The target is a DUF3572 domain-containing protein from an unclassified Hyphomicrobium, or possibly one domain of it: MCALKADRPKGLTREAAETIAIQAIGFLAEDPNRIGRFMALTGLEPDTLFAGAETAPVQVAVLDYLLSDESLLMVFSGHAALDPPAISAARALLDGAGHGGHD

The starting design is a 73-residue minibinder: NPEDRRLMKELGEELMKLVKRLIKRAEEEEPGAPPSPKFRAFIEAVLNFFEHFPEFMPEEDIEYVKEYARKRA

In silico complex, binder last:
Amino acid sequence: MCALKADRPKGLTREAAETIAIQAIGFLAEDPNRIGRFMALTGLEPDTLFAGAETAPVQVAVLDYLLSDESLLMVFSGHAALDPPAISAARALLDGAGHGGHD
Amino acid sequence: NPEDRRLMKELGEELMKLVKRLIKRAEEEEPGAPPSPKFRAFIEAVLNFFEHFPEFMPEEDIEYVKEYARKRA
């Protein structure tokens, strides 16, 4: 819900993870070639991508894309002032792995 | 080519809709609050997209977003 609020320096919350995903979307959108390749890979159209930008499926897809491309991941890490493990943790939290693996 | 250009135009339109939706949500949650540093960085990234396509630039929306991002100077 409040994904764009200022973060506190505590452990990763869902809101912080959502903020990381929104930052990743902005990072890709800054370069039309980057976001174009993302859309081609995922099959997401612009309306679906941005209407769903606050939903877990789109947010996970964006973070997965970055995590799969090491050089792009490192550029994003530097611009966002985040370590790759934090980005991976955000992806895991947003994927709802606890929901599906909750037995 | 014309299909790539049309795709980029649609992308810009949807991206601006997202930015405006996020601004409205932030203002509803904390009226009058400035954008967080991370939200401001997101807004600036979106503005950089439109610098690649000045012919698609929705000038009134761009000015609105720029004014929001500059608050608390």
């Amino acid at each position: 819900m409040c994904a764009l609020k200022a973060d506190r320096p505590k452990g990763l919350t869902r809101e912080a993870a959502e903020t990381i995903a929104i930052q990743a979307i902005g990072f890709l959108a800054e370069d039309p070639n980057r976001i174009g390749r993302f859309m081609a890979l995922t099959g997401l159209e612009p309306d679906t991508l941005f209407a769903g930008a606050e939903t877990a499926p789109v947010q996970v897809a964006v973070l997965d894309y970055l995590l799969s491309d090491e050089s792009l991941l490192m550029v994003f890490s530097g611009h966002a002032a985040l370590d790759p493990p934090a980005i991976s943790a955000a992806r895991a939290l947003l994927d709802g792995a606890g929901h599906g693996g909750h037995d | 080519n014309p299909e790539d250009r049309r795709l980029m135009k649609e992308l810009g339109e949807e991206l601006m809709k997202l930015v405006k939706r996020l601004i409205k949500r932030a203002e509803e949650e904390e009226p009058g609050a400035p954008p967080s540093p991370k939200f401001r960085a997101f807004i600036e990234a979106v503005l950089n997209f439109f610098e690649h396509f000045p012919e698609f630039m929705p000038e009134e929306d761009i000015e609105y977003v720029k004014e929001y991002a500059r608050k608390r100077a």

The site is mostly helical. The binder's first helix lies across the target's Pro32, Ile35, Met39, Pro46 and Phe50, and its second runs from Thr19 past Ile22 to Glu30. Acidic target residues, including Asp47 and Glu54, border this largely nonpolar surface.

Nothing here is measured in a laboratory: structures and outcomes alike are computed. Each step makes swaps in the parent sequence, the best binder so far, and is compared with it.

## Step 1: E10L+E14F+L22W

The binder's Glu10 rests on the target's Pro46, near Asp47. Its Glu14 touches both of these and Phe50, while its Leu22 meets Glu54. Predicted binding is greatly diminished by the swaps. No reliable pose emerges, so the cause is uncertain, though two new aromatic rings may crowd the interface.

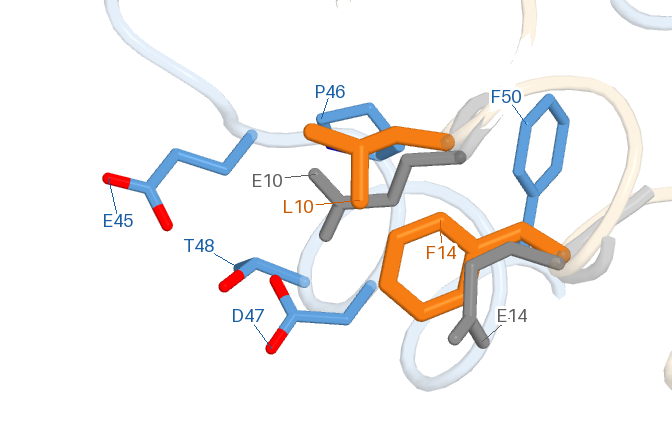
E14F and E10L on the parent's pose near target Pro46, Asp47 and Phe50, with old side chains gray, new ones orange and target residues blue. In every panel, a dashed line is a polar contact in that particular model; only those that persist from model to model count as bonds in the text.

## Step 2: R21K+K38N+F42L

The binder's Arg21 forms a salt bridge with the target's Glu54 and a hydrogen bond to the Phe50 backbone. On the second helix, Lys38 lies against target Thr19 and Gln23, and Phe42 covers Ile22, Ile25 and Gly26. Computed affinity declines, and the binder cannot be placed with confidence. All three replacements are shorter, so lost reach is a possible explanation.

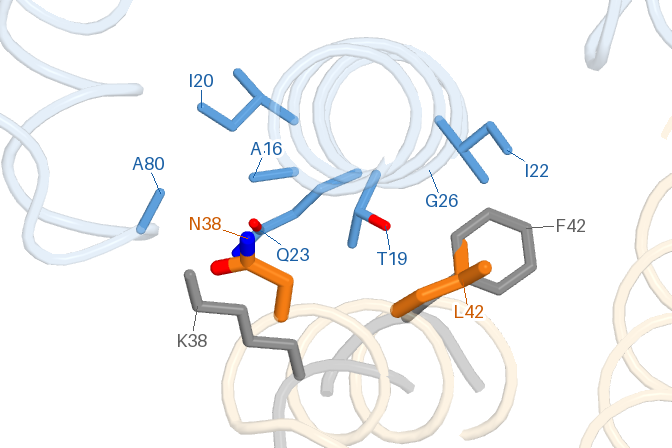
K38N and F42L beside target Thr19, Ile22, Gln23 and Gly26.

## Step 3: E10A+L11V+K38V

The binder's Glu10 sits near the like charge of target Asp47, its Leu11 spans Ile35, Met39, Pro46 and Phe50, and its Lys38 meets Thr19 and Gln23. In the prediction, this mutant looks like an improvement, and it becomes the parent sequence.

Ala10 keeps the Pro46 contact without the charge. Val11 touches target Ala29, Pro46 and Phe50, and Val38 keeps the lysine's partners. Relieved repulsion and compact nonpolar packing may outweigh a few contacts lost along the second helix, but no swap can be credited alone.

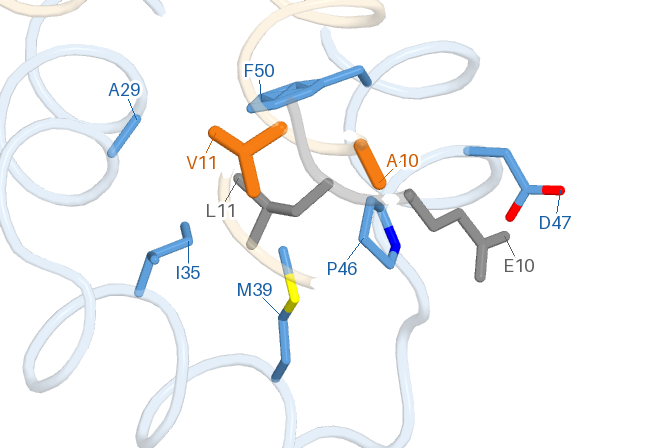
L11V and E10A among target Ala29, Ile35, Met39, Pro46, Asp47 and Phe50.

## Step 4: R21K+F49W

The binder's Arg21 reaches the target's Glu54 and Phe50 backbone, while its Phe49 only grazes Ala29 and Glu30. The computed verdict is a large loss. The pose moves, with Trp49 against Ala29 and Lys21 keeping the salt bridge but not the hydrogen bond. Either the bulkier ring or the loss of arginine's multiple hydrogen-bond donors could be responsible.

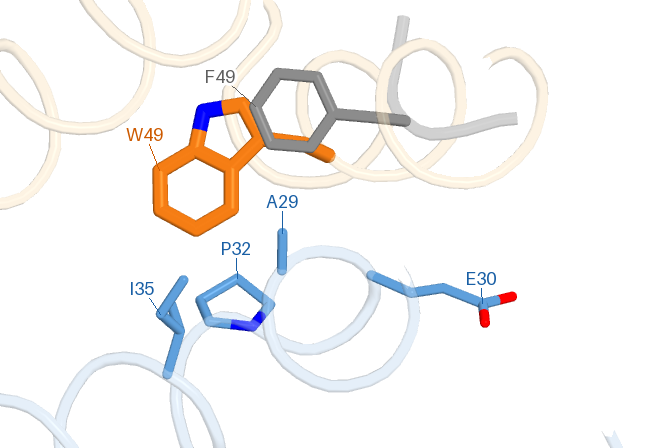
F49W beside target Ala29, Glu30, Pro32 and Ile35.

## Step 5: L7A+M8I

The binder's Leu7 touches the target's Met39, and its Met8 lies on Pro32 and Ile35. With these swaps, predicted binding appears essentially unaffected, and the parent sequence stays. Ala7 just brushes target Pro46, and Ile8 has no lasting partner. The binder resettles, however, bringing its Val11, Phe42 and Asn48 onto target Met39, Ile25 and Glu30, respectively, which may compensate.

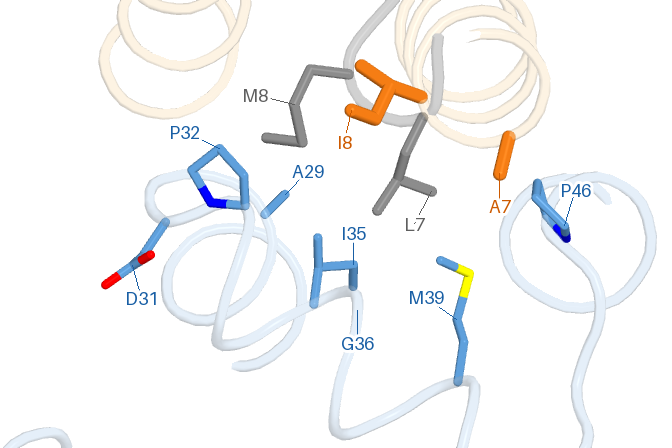
L7A and M8I near target Pro32, Ile35, Met39 and Pro46.

## Step 6: E14L+P37R+A41L

The binder's Glu14 lies across the target's Pro46, Asp47 and Phe50. Its Pro37 has no regular partner, and its Ala41 touches Gln23. The modelled effect on binding is strongly detrimental, leaving no dependable pose. As in step 1, a nonpolar residue replaces Glu14, but the added bulk on the second helix is an equally plausible cause.

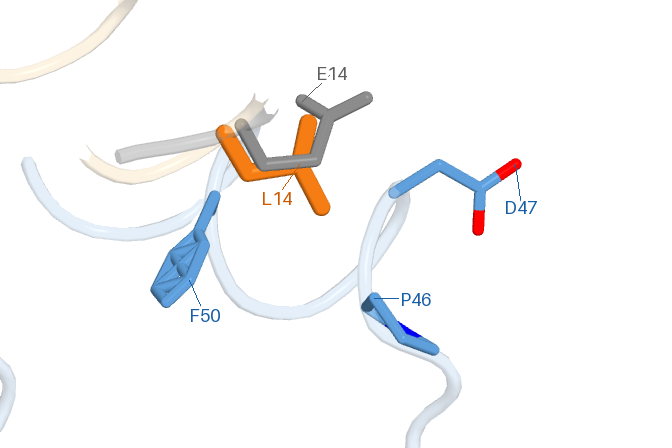
E14L on the parent's pose beside target Pro46, Asp47 and Phe50.

## Step 7: V11N+V38L

The binder's Val11 sits among the target's Ala29, Pro46 and Phe50, and its Val38 against Thr19 and Gln23. Binding is predicted to be much diminished by this pair, and the complex has no settled arrangement. Asn11 would bring an amide into a nonpolar patch with few hydrogen-bond partners, a likely cost, although Leu38 may contribute.

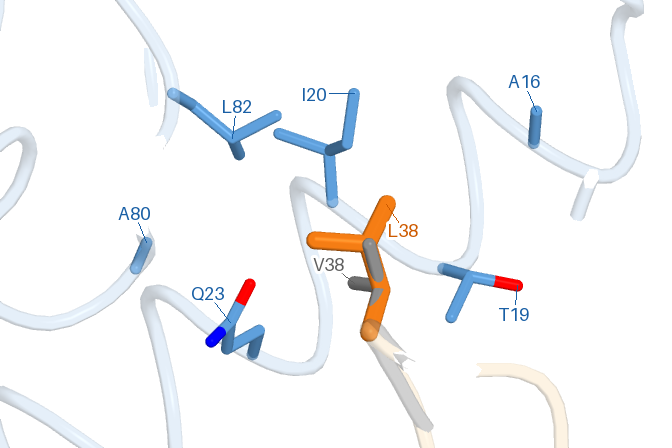
V38L on the parent's pose near target Thr19, Ile20 and Gln23.

## Step 8: M8E+E14V

The binder's Met8 covers the target's Pro32 and Ile35, and its Glu14 meets Pro46, Asp47 and Phe50. Computed affinity falls far below that of the parent sequence, with no trustworthy pose. Step 5 suggests that the methionine's contacts are dispensable, so suspicion falls on placing a charge by that nonpolar surface, or on losing Glu14.

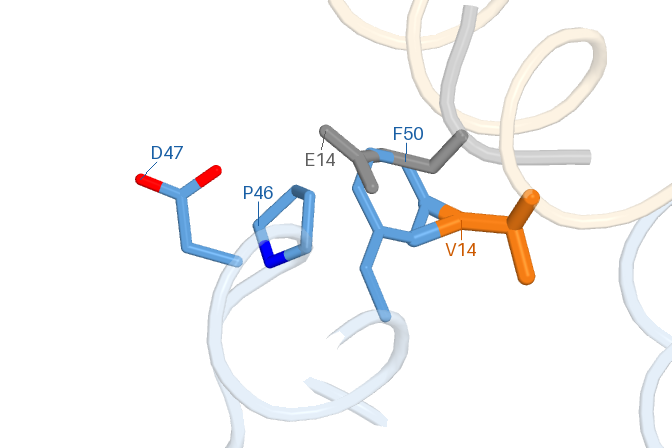
E14V beside target Pro46, Asp47 and Phe50.

## Step 9: V11N+L15W

The binder's Val11 and Leu15 both touch the target's Ala29 and Phe50, and Val11 also reaches Pro46. This mutant looks like a major setback in the prediction, and its placement is unresolved. Asn11 recurs with a different companion, strengthening the inference that the patch disfavors a polar group. Trp15 may also be too large for it.

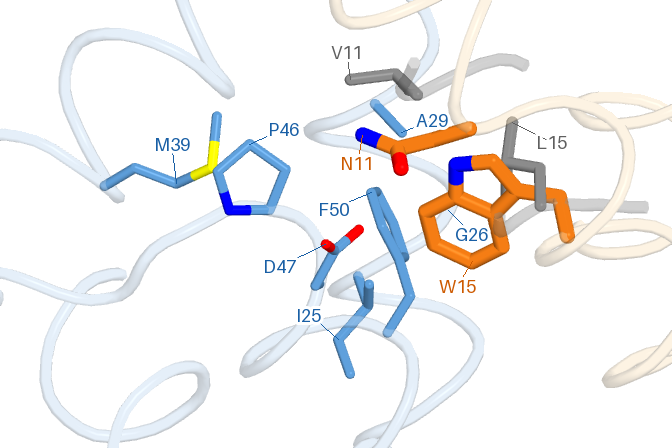
L15W and V11N near target Ala29, Met39, Pro46 and Phe50.

## Step 10: V11W+E29K+V38I

The binder's Val11 occupies the patch by target Phe50, its Glu29 lies near the like charge of Glu15, and its Val38 meets Thr19 and Gln23. The predicted verdict is a heavy loss, without a credible pose. Any benefit of the charge reversal is hidden. Tryptophan may overfill a space that accepts leucine or valine, though the other swaps cannot be excluded.

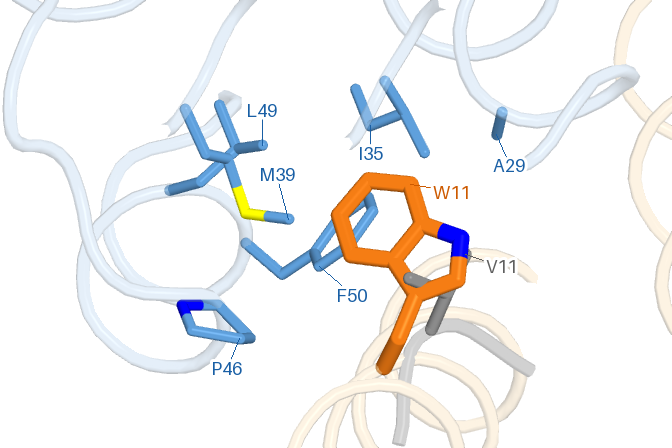
V11W among target Ala29, Ile35, Met39, Pro46 and Phe50.

## Step 11: D4A+H52R

The binder's Asp4 rests on the target's Pro32, while its His52 has no persistent contact in the current parent. With these swaps, modelled binding appears greatly enhanced, and the variant becomes the parent sequence.

Ala4 offers Pro32 a methyl group in place of a carboxylate. Arg52, longer than histidine and reliably positive, lies along target Glu30 and forms a salt bridge with it. Both changes suit their surroundings, and their shares cannot be separated. The pose also shifts: binder Val11, Pro37 and Val38 gain target Ile35, Glu15 and Glu18, respectively, while some first-helix contacts with Met39, Ala29 and Ala53 lapse.

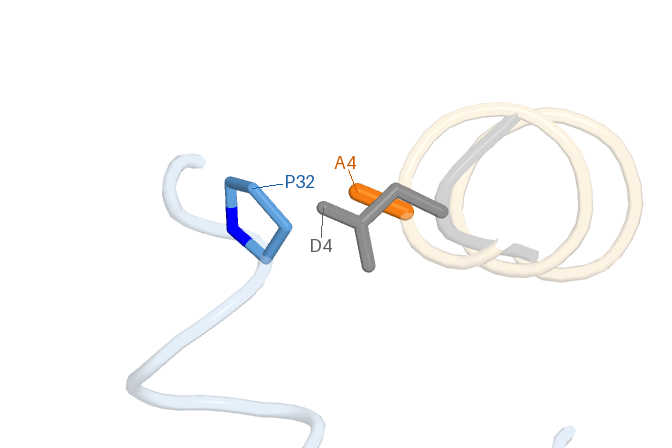
D4A beside target Pro32.

## Step 12: A10P+E14R+R52L

The binder's Ala10 touches the target's Pro46, its Glu14 spans Pro46, Asp47 and Phe50, and its Arg52 pairs with Glu30. The predicted effect is severely detrimental, and no convincing pose remains. Proline can disrupt the first helix, and leucine cannot form the salt bridge. Arg14 might seem a natural partner for Asp47, but it does not rescue this combination.

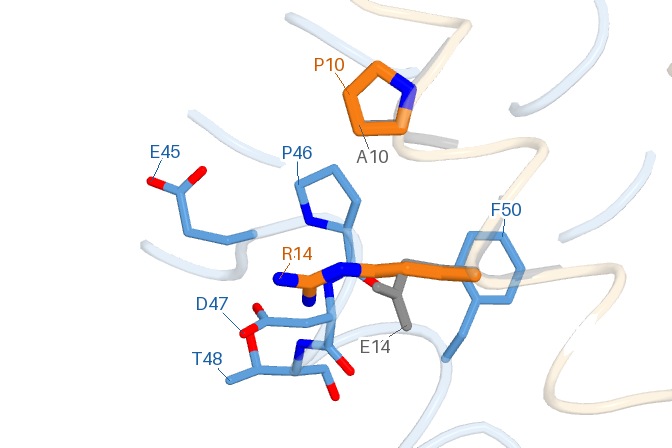
E14R and A10P on the parent's pose near target Pro46, Asp47 and Phe50.

## Step 13: A4S+L22E

The binder's Ala4 lies on the target's Pro32, and its Leu22 skims Glu54. Expected binding is sharply diminished by the swaps, and the binder's position becomes uncertain. Glu22 would put a negative charge near Glu54, while Ser4 makes the Pro32 contact more polar. Either could be costly.

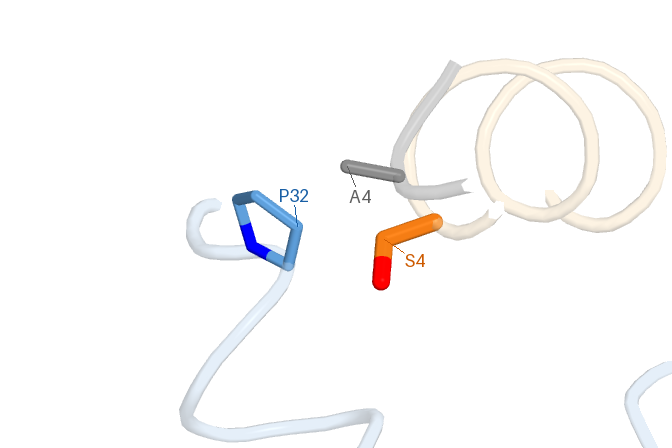
A4S on the parent's pose beside target Pro32.

## Step 14: L22I+A41L

The binder's Leu22 has only a glancing contact with the target's Glu54, and its Ala41 sits against Ile22. Computed affinity drops steeply. Ile22 of the binder still grazes Glu54, but Leu41 leaves the target's Ile22 and only brushes Gln23. The contacts with target Ile35, Glu15 and Glu18 gained in step 11 disappear, although others form along the first helix. Leucine at 41, also present in step 6, may prevent close approach of the second helix.

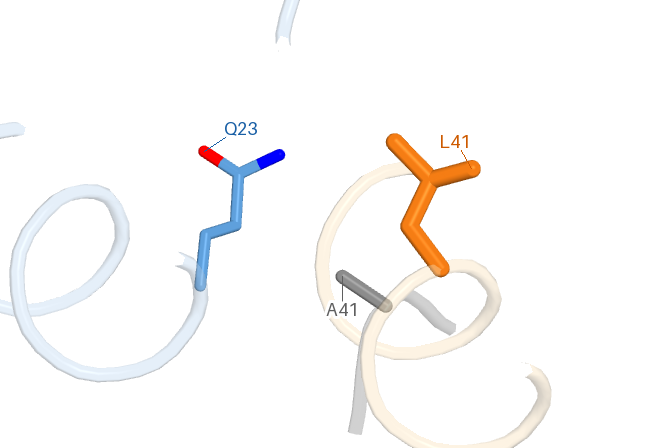
A41L beside target Gln23, with the parent binder laid onto the new pose.

## Step 15: F42V+F53N

The binder's Phe42 reaches the target's Ile22, Ala53 and Glu54, and its loop residue Phe53 lies on Glu30. In the prediction this mutant comes out about even, and it is not carried forward. Val42 retains only Ile22, Asn53 hardly meets Glu30, and first-helix contacts are reshuffled. Neither ring seems essential in this parent, perhaps because valine preserves the nonpolar contact with Ile22.

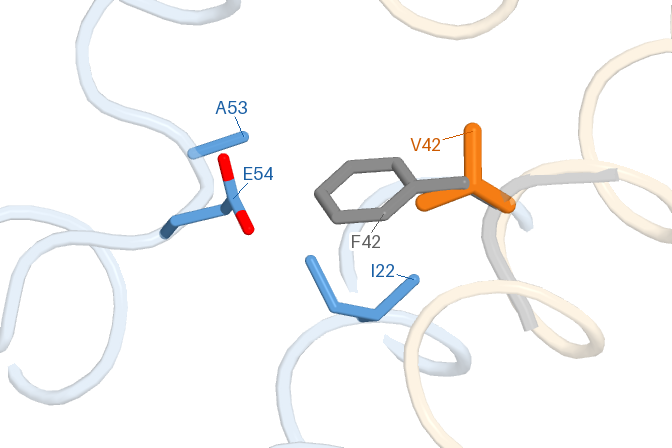
F42V near target Ile22, Ala53 and Glu54.

## Step 16: L18V+F42I

The binder's Leu18 rests on the target's Phe50, and its Phe42 spans Ile22, Ala53 and Glu54. The computed verdict is neutral, so the parent sequence stands. Val18 keeps Phe50 and Ile42 keeps Ile22 and Glu54, though the binder's Ala10 and Val11 slip off target Pro46. Both swapped positions seem to tolerate smaller nonpolar groups, which suggests that Leu42 need not explain step 2.

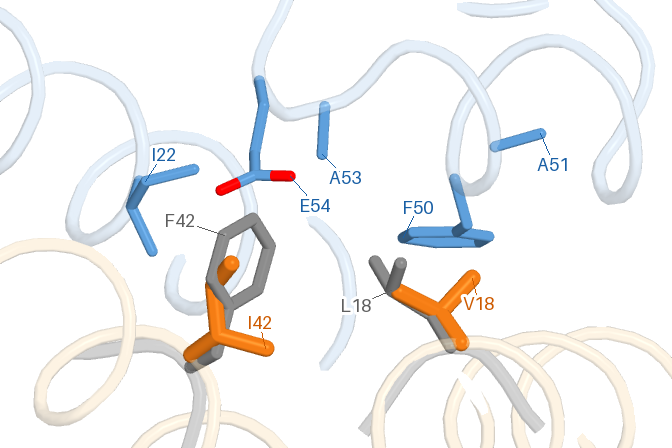
F42I and L18V near target Ile22, Phe50, Ala53 and Glu54.

## Step 17: K24E+P34K

Neither the binder's Lys24, on the first helix, nor its Pro34, in the loop, makes lasting contact with the target. With these swaps, predicted binding appears much diminished. The new residues also lack partners, yet the pose moves, trading the contacts with target Ile35, Glu15 and Glu18 for others on the first helix. Direct contacts do not explain the result, and the binder's own shape may be affected.

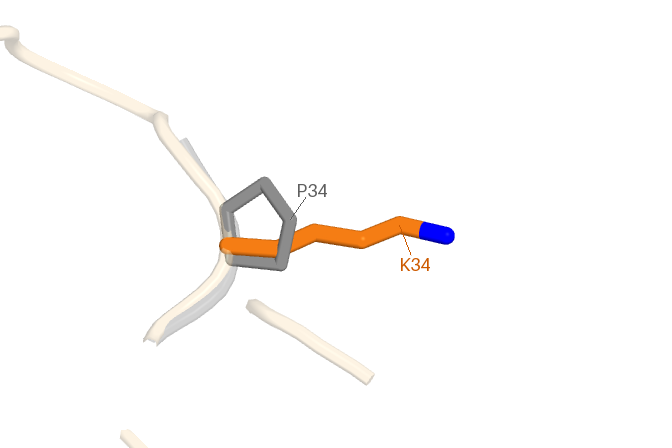
P34K, with the parent binder laid onto the new pose and no target residue close enough to be drawn.

## Step 18: L22R+F42R+F53V

The binder's Leu22 skims the target's Glu54, its Phe42 covers Ile22, Ala53 and Glu54, and its Phe53 touches Glu30. The modelled effect on binding is markedly detrimental. In a shifted pose, Arg22 pairs with target Glu15, and Val53 stays on Glu30. Arg42 forms a salt bridge with target Glu18 and hydrogen bonds to Thr19 and the Glu15 backbone. Meanwhile the binder's Met8 and Val11 lose target Ile35. The new polar bonds apparently fail to repay the disturbed packing and the cost of taking charges out of water.

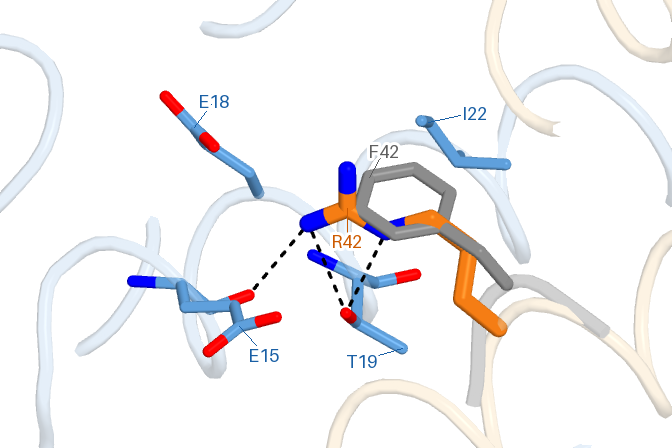
F42R near target Glu15, Glu18, Thr19 and Ile22, with the parent binder laid onto the new pose.

## The resulting design

The best design comes from step 11 and carries D4A+E10A+L11V+K38V+H52R: NPEARRLMKAVGEELMKLVKRLIKRAEEEEPGAPPSPVFRAFIEAVLNFFERFPEFMPEEDIEYVKEYARKRA

It is predicted to bind far better than the starting design, with a confidently modelled interface.

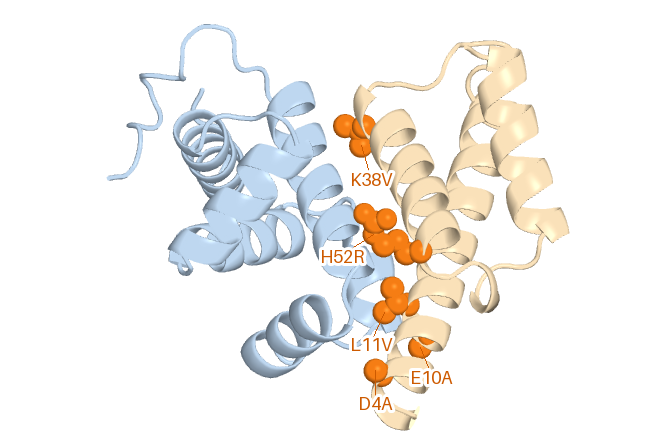
The whole final complex, with the target pale blue, the binder pale orange and side chains that differ from the start as orange spheres.

## What this target wants

The predictions favor compact nonpolar packing with salt bridges at its edges, though every inference rests on swaps made in groups. On the binder's first helix, Val11, Leu15 and Leu18 gather on the target's Phe50, flanked by small, uncharged Ala4 on Pro32 and Ala10 on Pro46. Glu14 is best retained despite nearby target Asp47, since every variant replacing it fares much worse.

On the second helix, the predictions favor Val38 by the target's Glu18, small Ala41 against Ile22, and a nonpolar residue at 42, where phenylalanine, valine and isoleucine all serve. Binder Phe49 covers target Ala29, while Arg25 and Arg52 pair with Glu54 and Glu30. Binder positions 7, 18 and 53 tolerate smaller side chains in the combinations tried.

The predictions disfavor variants with polar or very bulky groups at binder position 11, tryptophan at 15 or 49, leucine at 41, arginine at 42 or proline within the first helix. They also counsel keeping the binder's Arg21, Leu22, Lys24 and Pro34, because even residues with little or no contact in the final complex may help hold the pose.